# Fitting a nanobody to an aminoglycoside N(3)-acetyltransferase

The target is a bacterial aminoglycoside N(3)-acetyltransferase, an enzyme family that inactivates aminoglycoside antibiotics by acetylating them. The binder is a nanobody. Every structure and every outcome here is a computed prediction; nothing has been measured in an assay.

The site poses a mixed chemical problem. Aromatic rings sit among lysines and arginines, beside a loop that offers much of its backbone. A binder has to cover the greasy patches, answer the positive charges and satisfy the loop's polar groups, all with one small surface. Residues are numbered sequentially along each chain shown.

Target sequence: MRWTMEKYIPLRDLAGCLGLKEGDKVYIASDVKRLLYSCITNQDEKDLNVFIDSLQNIVGEEGLLIFPTFNYSFCKGETFDYWKTPSKMGHLTQLALSRKDFKRTKHPIHSMTVWGRERDILCEMENKTSFGMDSPFQYMKDNHVKNLFIDVPCAHSYAFVHYVEETVGVEYRFFKDFTSNYIDQWGNSSQRTYSMYARDLEKNAVHTNFDFEKEFQEIHVMRKFTMNGVDYKIIQDMGKTFPIIEKDVRYNKSRKICTYAGQED

Starting binder, the first reference: QVQLVESGGGLVQAGGSLRLSCAASGSTIDDYDIGWYRQAPGKQRDFLAVIYFDGSIRYADSVKGRFTISRDNAKNTAYLQMNSLKVEDTAVYYCAAVDEFGPMAGYWGQGTQVTVSS

This is the structural model for those sequences.
Amino acid sequence: MRWTMEKYIPLRDLAGCLGLKEGDKVYIASDVKRLLYSCITNQDEKDLNVFIDSLQNIVGEEGLLIFPTFNYSFCKGETFDYWKTPSKMGHLTQLALSRKDFKRTKHPIHSMTVWGRERDILCEMENKTSFGMDSPFQYMKDNHVKNLFIDVPCAHSYAFVHYVEETVGVEYRFFKDFTSNYIDQWGNSSQRTYSMYARDLEKNAVHTNFDFEKEFQEIHVMRKFTMNGVDYKIIQDMGKTFPIIEKDVRYNKSRKICTYAGQED
Amino acid sequence: QVQLVESGGGLVQAGGSLRLSCAASGSTIDDYDIGWYRQAPGKQRDFLAVIYFDGSIRYADSVKGRFTISRDNAKNTAYLQMNSLKVEDTAVYYCAAVDEFGPMAGYWGQGTQVTVSS
Repeated sequence: MRWTMEKYIPLRDLAGCLGLKEGDKVYIASDVKRLLYSCITNQDEKDLNVFIDSLQNIVGEEGLLIFPTFNYSFCKGETFDYWKTPSKMGHLTQLALSRKDFKRTKHPIHSMTVWGRERDILCEMENKTSFGMDSPFQYMKDNHVKNLFIDVPCAHSYAFVHYVEETVGVEYRFFKDFTSNYIDQWGNSSQRTYSMYARDLEKNAVHTNFDFEKEFQEIHVMRKFTMNGVDYKIIQDMGKTFPIIEKDVRYNKSRKICTYAGQED
Repeated sequence: QVQLVESGGGLVQAGGSLRLSCAASGSTIDDYDIGWYRQAPGKQRDFLAVIYFDGSIRYADSVKGRFTISRDNAKNTAYLQMNSLKVEDTAVYYCAAVDEFGPMAGYWGQGTQVTVSS
């Protein structure tokens, strides 16, 4: 397969062009609107199961695929239903969630759907907080997980930043508890309490940024490319981004991540 | 991508009332936390009030009892009712919308001027 920005790459071949290999573990954030538009305008297959199947073939049975399936309805007092609660993280993630070969993690706010070697490790986690040391994000830090970005900005999609923020304990966030009904994978209903690390709007913690991409490229942790007019980024090892982001959070008041009151000083 | 437009500012006598609106477009605000802030010339942007997506509300001590935040999700709009206005309430008023989940995005409106005359 030859990479070129000058010619169309069919959907069935697209995953093969990502530079992934056997055994890779990949977290995938996506907006597939332009990807699907490209398929349609080139009279190609548009069933994104073709893309998921291709990813599975490339990383193999020793690899891991992780799609975020976040949904906020639990925070509003609605029931989290393991089987029925949809993803709010885009079409590709809902498609993965619907597949019988994927299994969902338990946190009702920041759930993920997972396929591959260590799926059950992630799916058996009972983390109370979304991004804590007992969460899937700790696993991602420790296990050389890649982050694939399909046509999404890192500032709005690199959720691993919140693992770093929670680890340091930043002044512009606080833990907020939510208690709602939870229907597990076996149909058992119970009241459960889960937490999120919410932004402190009393500190004007509104704007987000992600001012690391140049540095990540310079140290070869990130690569960027375009295929069929769609922008791709890959963080090669999320764990290698931790000390770089931690330095900003601990010693630069998170200036590369967000703005908040009192940060100027 | 959410865009926020404030309206309802203007000139008002001390002791009077104004109702500010923050109309959202591009996405629904059902899952957003909505805050109101103000900035007087030469000062930092001050927090006034927040209504979280779960319906809980917080106010700054300086406006507690005088200002009321609310939202109408059917109209995709948030409000700040301001009563018993004082000259020191003169500022540009901003709304903000924060998505705590999914894409981790936060947005400011353009601001609306409130001027309280004695």

In the starting model, CDR1 and CDR2 face the target's Lys76, Lys176, Phe174 and Phe178. CDR3 reaches toward Tyr72, Met196 and Arg199, while framework residues Tyr37, Arg45, Phe47 and Trp108 line the loop from Leu201 to Val206.

## D30T and S56L

Asp30, in CDR1, hydrogen-bonds to target Lys76 through its backbone. Ser56, in CDR2, hydrogen-bonds to target Lys176. This variant changes both. The interaction made by the D30T, S56L variant is predicted to lose strength against the reference, which stays as it was. Thr30 keeps the backbone bond, but Leu56 only grazes Lys176. Leucine cannot hydrogen-bond through its side chain, which probably contributes to the loss.

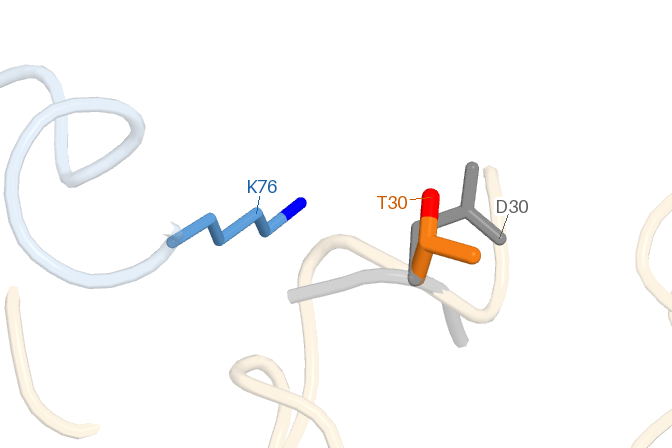
Close-up of D30T, with the old side chain gray, the new one orange and target Lys76 blue. Each close-up shows one of several predicted models, with close polar atoms joined by dashes; some don't hold up in repeat predictions, and the text doesn't count them.

## Y52K, F53Y and Y107T

In CDR2, Tyr52 rests against target Phe174, and Phe53 covers Cys75, Lys76 and Phe178. Tyr107, late in CDR3, lightly touches His156 and Val206. With Y52K, F53Y and Y107T introduced, the predicted affinity of the binder for the target falls sharply, and the reference is kept. The whole binder shifts: Tyr53 loses lasting contact, Asp54 loses its salt bridge with Lys176, and framework residues drift toward target Ala261 and Gly262. Putting a lysine near a lysine-rich surface may be part of the problem, though three edits share the result.

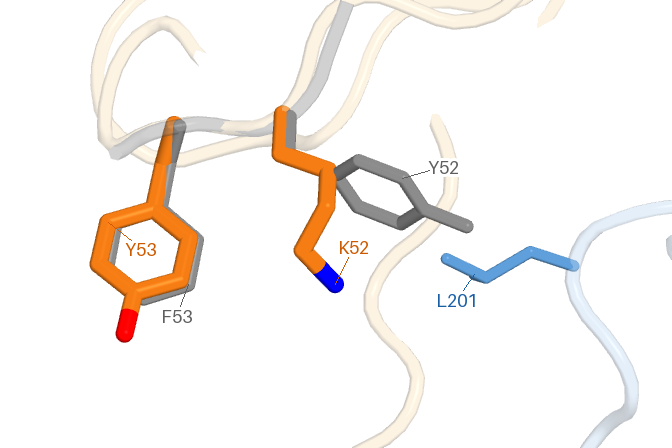
Close-up of F53Y and Y52K near target Leu201, with the old binder laid onto the new pose.

## D30S, Y52L and F53L

This variant returns to the same two CDR2 aromatics, with their contacts on Phe174 and on Cys75, Lys76 and Phe178, and also replaces Asp30, whose backbone bonds to Lys76. For D30S, Y52L and F53L together, the predicted direction of binding is steeply downward, so none is carried forward. Ser30 loses the backbone bond, Leu52 moves onto Leu201, and Leu53 keeps only Lys76. Leucine lacks the flat ring of tyrosine or phenylalanine, a likely reason for the poorer coverage.

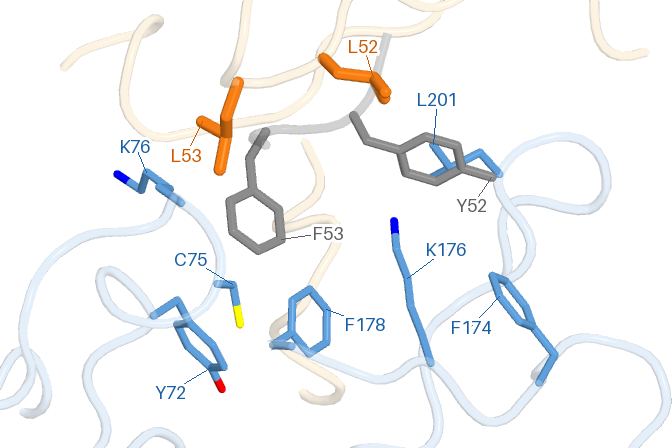
Close-up of F53L and Y52L, with target Tyr72, Cys75, Lys76, Phe174, Lys176, Phe178 and Leu201.

## D99S, P103F and Y107S

These three CDR3 residues make only light contacts in the reference: Asp99 with Tyr72 and Arg199, Pro103 with His156, and Tyr107 with His156 and Val206. Introduced into the reference, D99S, P103F and Y107S produce no net change in predicted binding, and the reference stands. Phe103 gains a good deal, covering Ser30, Val152 and Ser157 of the target and forming a backbone-to-backbone hydrogen bond with His156. Why that brings no predicted benefit is not clear from the contacts.

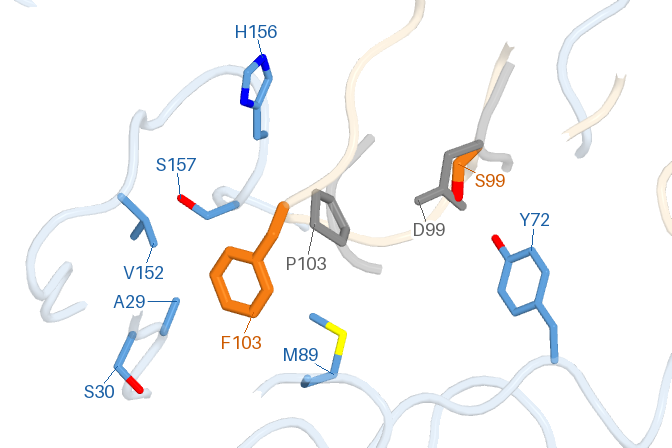
Close-up of P103F and D99S, with target Ala29, Ser30, Tyr72, Met89, Val152, His156 and Ser157.

## G35L and F101L

Gly35, at the end of CDR1, has no lasting contact with the target. Phe101, in CDR3, is central: it covers Tyr72, Cys75, Ile109, His110 and Met196, and its backbone bonds to Tyr72. The interaction made by the G35L, F101L variant is predicted to lose a great deal of strength against the reference, which is retained. The model does not settle on a reliable arrangement, so new contacts cannot be read. Leucine adds bulk where glycine had none, which may disturb the binder itself; the two edits cannot be separated.

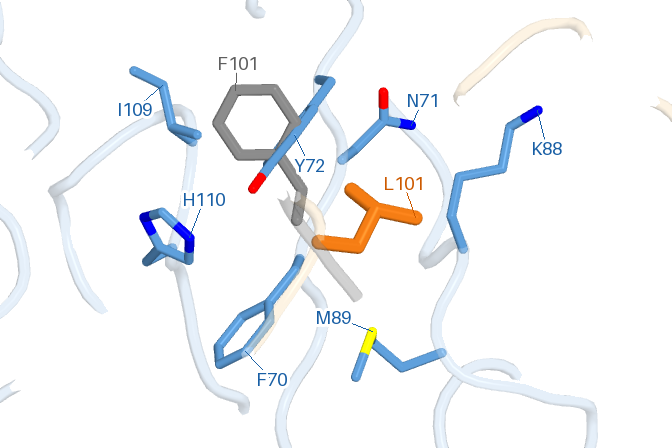
Close-up of F101L, with target Phe70, Asn71, Tyr72, Lys88, Met89, Ile109 and His110.

## D54N

Asp54, in CDR2, forms a salt bridge with target Lys176 and rests against Phe178. With D54N introduced, the predicted affinity of the binder for the target holds steady, and the reference keeps Asp54. Asn54 has no lasting contact, as expected once the negative charge is gone, and Val50 also loses Leu201. The contacts do not explain why this costs so little.

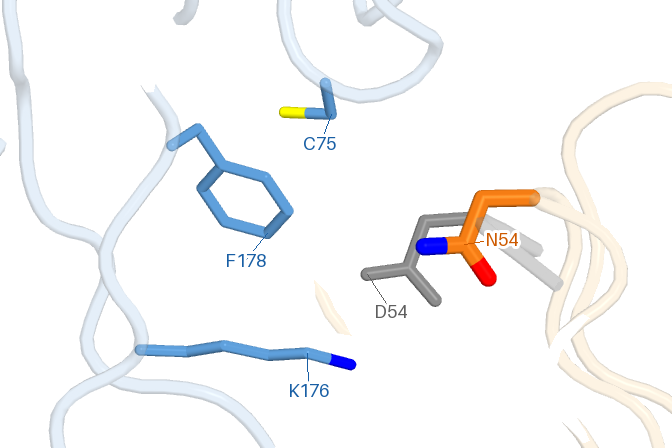
Close-up of D54N, with target Cys75, Lys176 and Phe178.

## V50M and F101I

Val50, in CDR2, sits against target Leu201. Phe101 is the CDR3 aromatic lying over Tyr72, Cys75, Ile109, His110 and Met196. For V50M with F101I, the predicted direction of binding is strongly downward, and neither edit is kept. Again the modelled pose is too uncertain to interpret. Isoleucine offers less surface than phenylalanine, which may matter in such a broad contact, but V50M could share the blame.

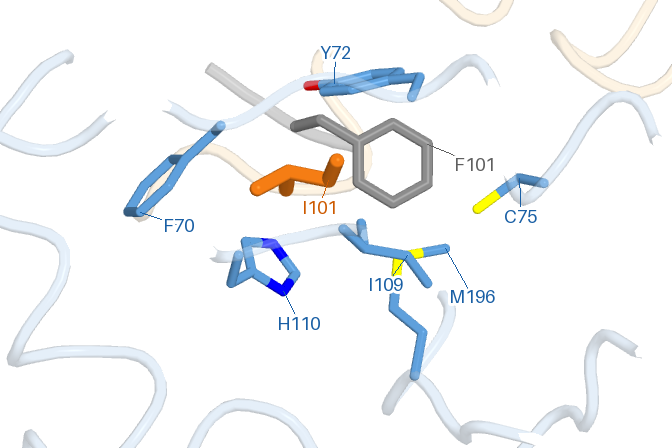
Close-up of F101I, with target Phe70, Tyr72, Cys75, Ile109, His110 and Met196.

## D54E

Here Asp54, with its salt bridge to Lys176 and its contact on Phe178, becomes the longer acid. Introduced into the reference, D54E produces a gain in predicted binding to the target, and Glu54 is carried forward. It keeps both contacts and also reaches Lys76, while Met104 gains a backbone-to-backbone hydrogen bond with Ala155. The extra length probably lets one negative side chain serve two lysines.

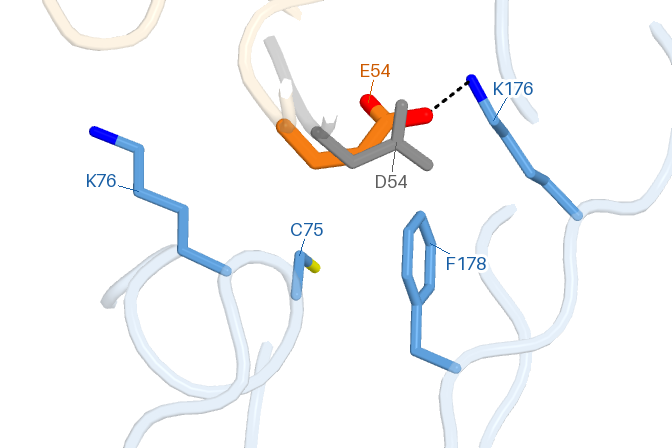
Close-up of D54E, with target Cys75, Lys76, Lys176 and Phe178.

## E54D, R58Y and Y107N

This variant reverses the edit just adopted and changes two more residues. Glu54 contacts Lys76, Lys176 and Phe178; Arg58, in CDR2, forms a salt bridge with target Glu202; Tyr107 only skims His156 and Val206. The interaction made by the E54D, R58Y, Y107N variant is predicted to be far weaker than the reference, which keeps Glu54. No dependable pose emerges. Tyrosine cannot replace arginine's positive charge opposite Glu202, a plausible contributor, though the edits are not isolated.

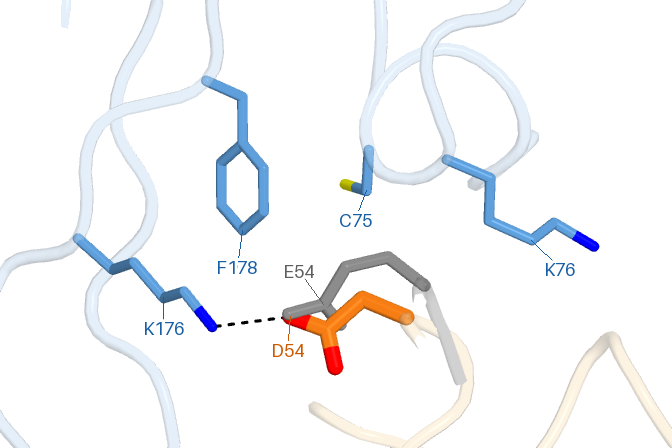
Close-up of E54D, with target Cys75, Lys76, Lys176 and Phe178.

## F53W

In the current reference, Phe53 covers target Tyr72, Cys75, Lys76 and Met196. This variant enlarges that one ring. With F53W introduced, the predicted affinity of the binder for the target drops steeply, and Phe53 stays. Trp53 holds Cys75 and Lys76 and gains Phe178, but loses Tyr72 and Met196; Met104 also loses its bond with Ala155. Tryptophan is probably too large to sit as phenylalanine does.

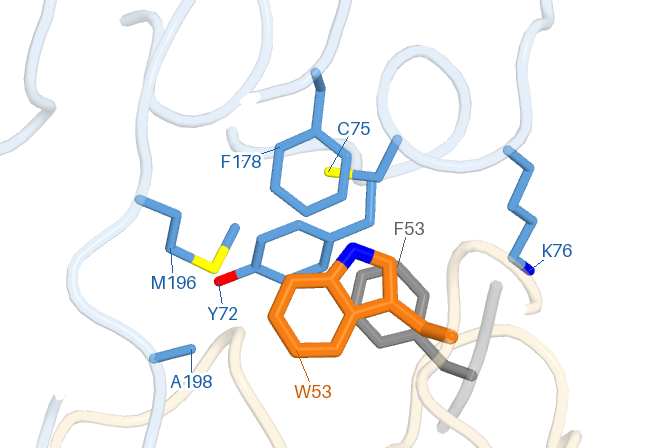
Close-up of F53W, with target Tyr72, Cys75, Lys76, Phe178, Met196 and Ala198.

## F101N

Phe101 now rests against target Phe70 and Tyr72, with its backbone bonded to Tyr72. This variant tests the position alone. For F101N, the predicted direction of binding is far downward, and the reference keeps Phe101. Asn101 still touches Tyr72 but loses Phe70 and the backbone bond, while Ala96 and Met104 lose contacts elsewhere. A short, polar side chain is likely a poor cover for two aromatic rings.

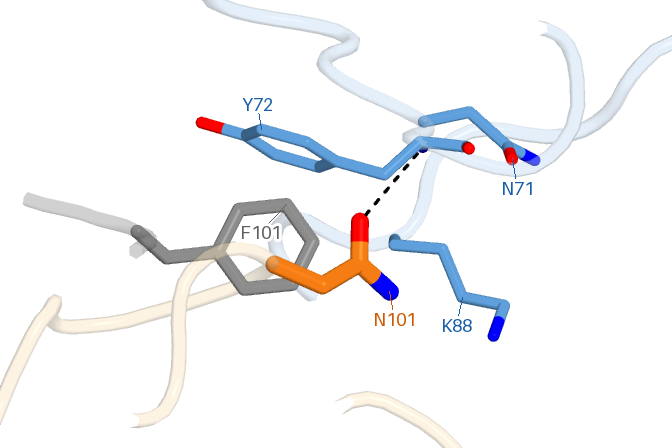
Close-up of F101N, with target Asn71, Tyr72 and Lys88 and the old binder laid onto the new pose.

## S56T, F101W and Y107N

Ser56 lightly touches Lys176, Phe101 lies on Phe70 and Tyr72, and Tyr107 brushes His156 and Val206. Introduced into the reference, S56T, F101W and Y107N produce no net change in predicted binding, so they are not adopted. Trp101 keeps Phe70 and the backbone bond to Tyr72 and adds His162, but Arg58 loses its salt bridge with Glu202. Tryptophan remains large and aromatic, which may be why the change is tolerated.

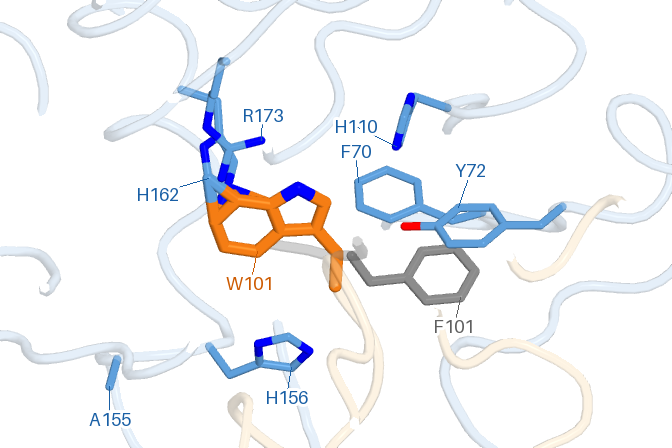
Close-up of F101W, with target Phe70, Tyr72, His110, Ala155, His156, His162 and Arg173.

## E100V and A105G

Glu100, in CDR3, is richly connected: a salt bridge with target Arg173, a bond to the backbone of Arg199, and contact with Tyr72, Met196 and Ala198. Ala105 touches His156 and bonds to Arg199 through its backbone. The interaction made by the E100V, A105G variant is predicted to gain strength over the reference, and both edits are carried forward. Val100 keeps only Tyr72, and Gly105 only its backbone bond. Pro103 and Met104, however, gain contacts with His162, Arg173 and Val161. Smaller side chains may let the loop settle closer, but neither edit can claim the gain alone.

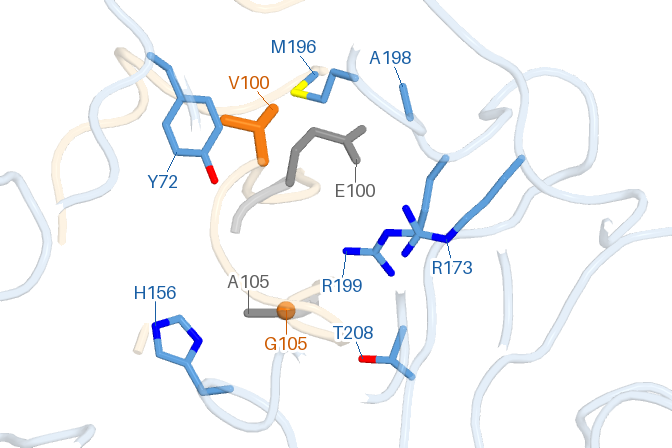
Close-up of E100V and A105G, with target Tyr72, His156, Arg173, Met196, Ala198, Arg199 and Thr208.

## R58K, P103V and M104V

Arg58 now only grazes Glu202. Pro103 lies over His156, Ser157, Tyr158, Ala159 and His162, and Met104 over Ala155, Val161, Thr208, Phe210 and Ile257. With R58K, P103V and M104V introduced, the predicted affinity of the binder for the target is unchanged, and the reference stays. Lys58 forms a salt bridge with Glu202, Val103 covers Tyr158 and Val161, and Val104 bonds to Ala155 and His156 through its backbone. These gains and losses appear to offset one another.

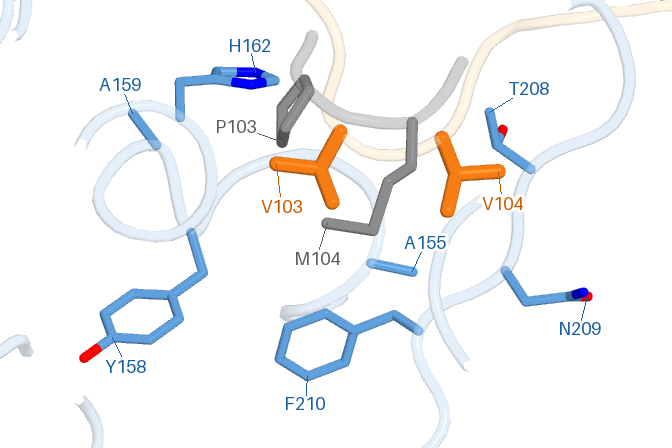
Close-up of P103V and M104V, with target Ala155, Tyr158, Ala159, His162, Thr208, Asn209 and Phe210.

## F101M and Y107F

In the current reference Phe101 rests on Tyr72 alone, and Tyr107 barely meets Val206. For F101M with Y107F, there is no predicted movement in binding either way, and neither is adopted. Met101 stays on Tyr72 and Phe107 still skims Val206, although Pro103 and Gly105 lose some contacts. Methionine is also sizeable and nonpolar, which may explain why it substitutes acceptably.

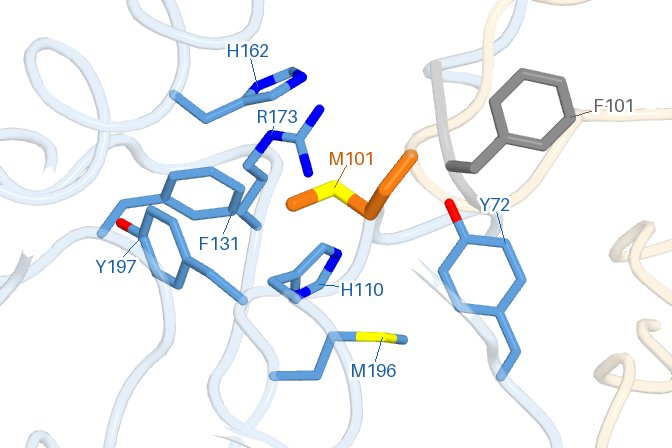
Close-up of F101M, with target Tyr72, His110, Phe131, His162, Arg173, Met196 and Tyr197.

## F101R, P103V and M104V

This variant pairs the two valines, at positions touching His156 to His162 and Ala155 to Phe210, with an arginine in place of Phe101 on Tyr72. Introduced into the reference, F101R, P103V and M104V produce a gain in predicted binding to the target, and all three are carried forward. Arg101 stays on Tyr72, Val103 covers His156, Tyr158 and Val161, and Val104 adds His156 and Asn209. The same valines bring no gain alongside R58K, so Arg101 may help, or Lys58 may cost something; the variants do not settle which.

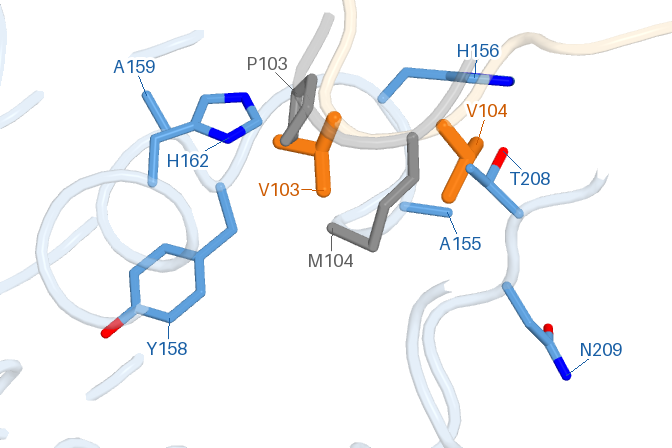
Close-up of M104V and P103V, with target Ala155, His156, Tyr158, Ala159, His162, Thr208 and Asn209.

## The best design

The last variant is the best overall, predicted to bind far better than the starting binder. It carries D54E, E100V, A105G, F101R, P103V and M104V.

Final binder: QVQLVESGGGLVQAGGSLRLSCAASGSTIDDYDIGWYRQAPGKQRDFLAVIYFEGSIRYADSVKGRFTISRDNAKNTAYLQMNSLKVEDTAVYYCAAVDVRGVVGGYWGQGTQVTVSS

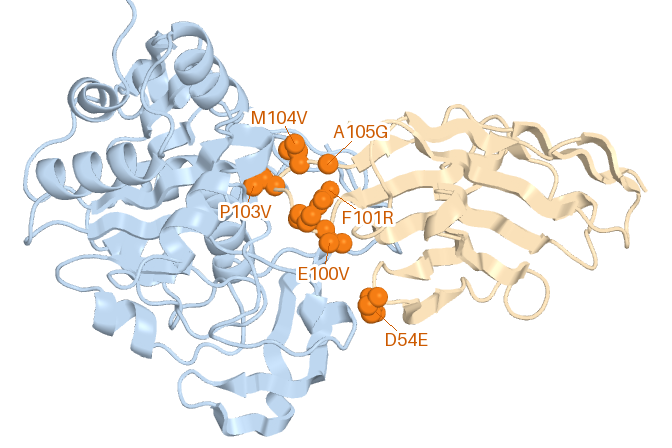
The whole final complex, with the target pale blue, the binder pale orange and the side chains that differ from the start shown as orange spheres.

## What this target wants from a binder

The predictions favor a long acid at position 54. Glutamate reaches both Lys76 and Lys176 and is the clearest single gain; asparagine merely holds level with aspartate.

Position 53 favors phenylalanine. Tryptophan alone is sharply worse, and tyrosine and leucine appear only in variants that fall just as hard. Tyr52 is best kept on Phe174, though the evidence against lysine and leucine there comes from those same combinations.

Position 101 wants reach over Tyr72. Asparagine alone fails badly in the predictions, while tryptophan, methionine and arginine all appear in variants that hold or gain. Leucine and isoleucine look risky, but each came with another edit.

The tip of CDR3 favors small, nonpolar side chains: Val100, Gly105, Val103 and Val104, judged only in groups. Giving up Glu100's salt bridge with Arg173 coincides with a gain, so a charge pair is not automatically worth keeping.

At position 58 a positive charge facing Glu202 seems prudent, since lysine is tolerated and tyrosine appears in a collapse. Ser56 is safer than leucine beside Lys176. Position 107 meets the target only lightly, and serine, asparagine and phenylalanine each appear in a variant that holds level. Above all, avoid adding bulk at Gly35, placing a lysine beside the target's own lysines, or trimming the CDR2 aromatics; these cautions rest on combined edits and remain provisional.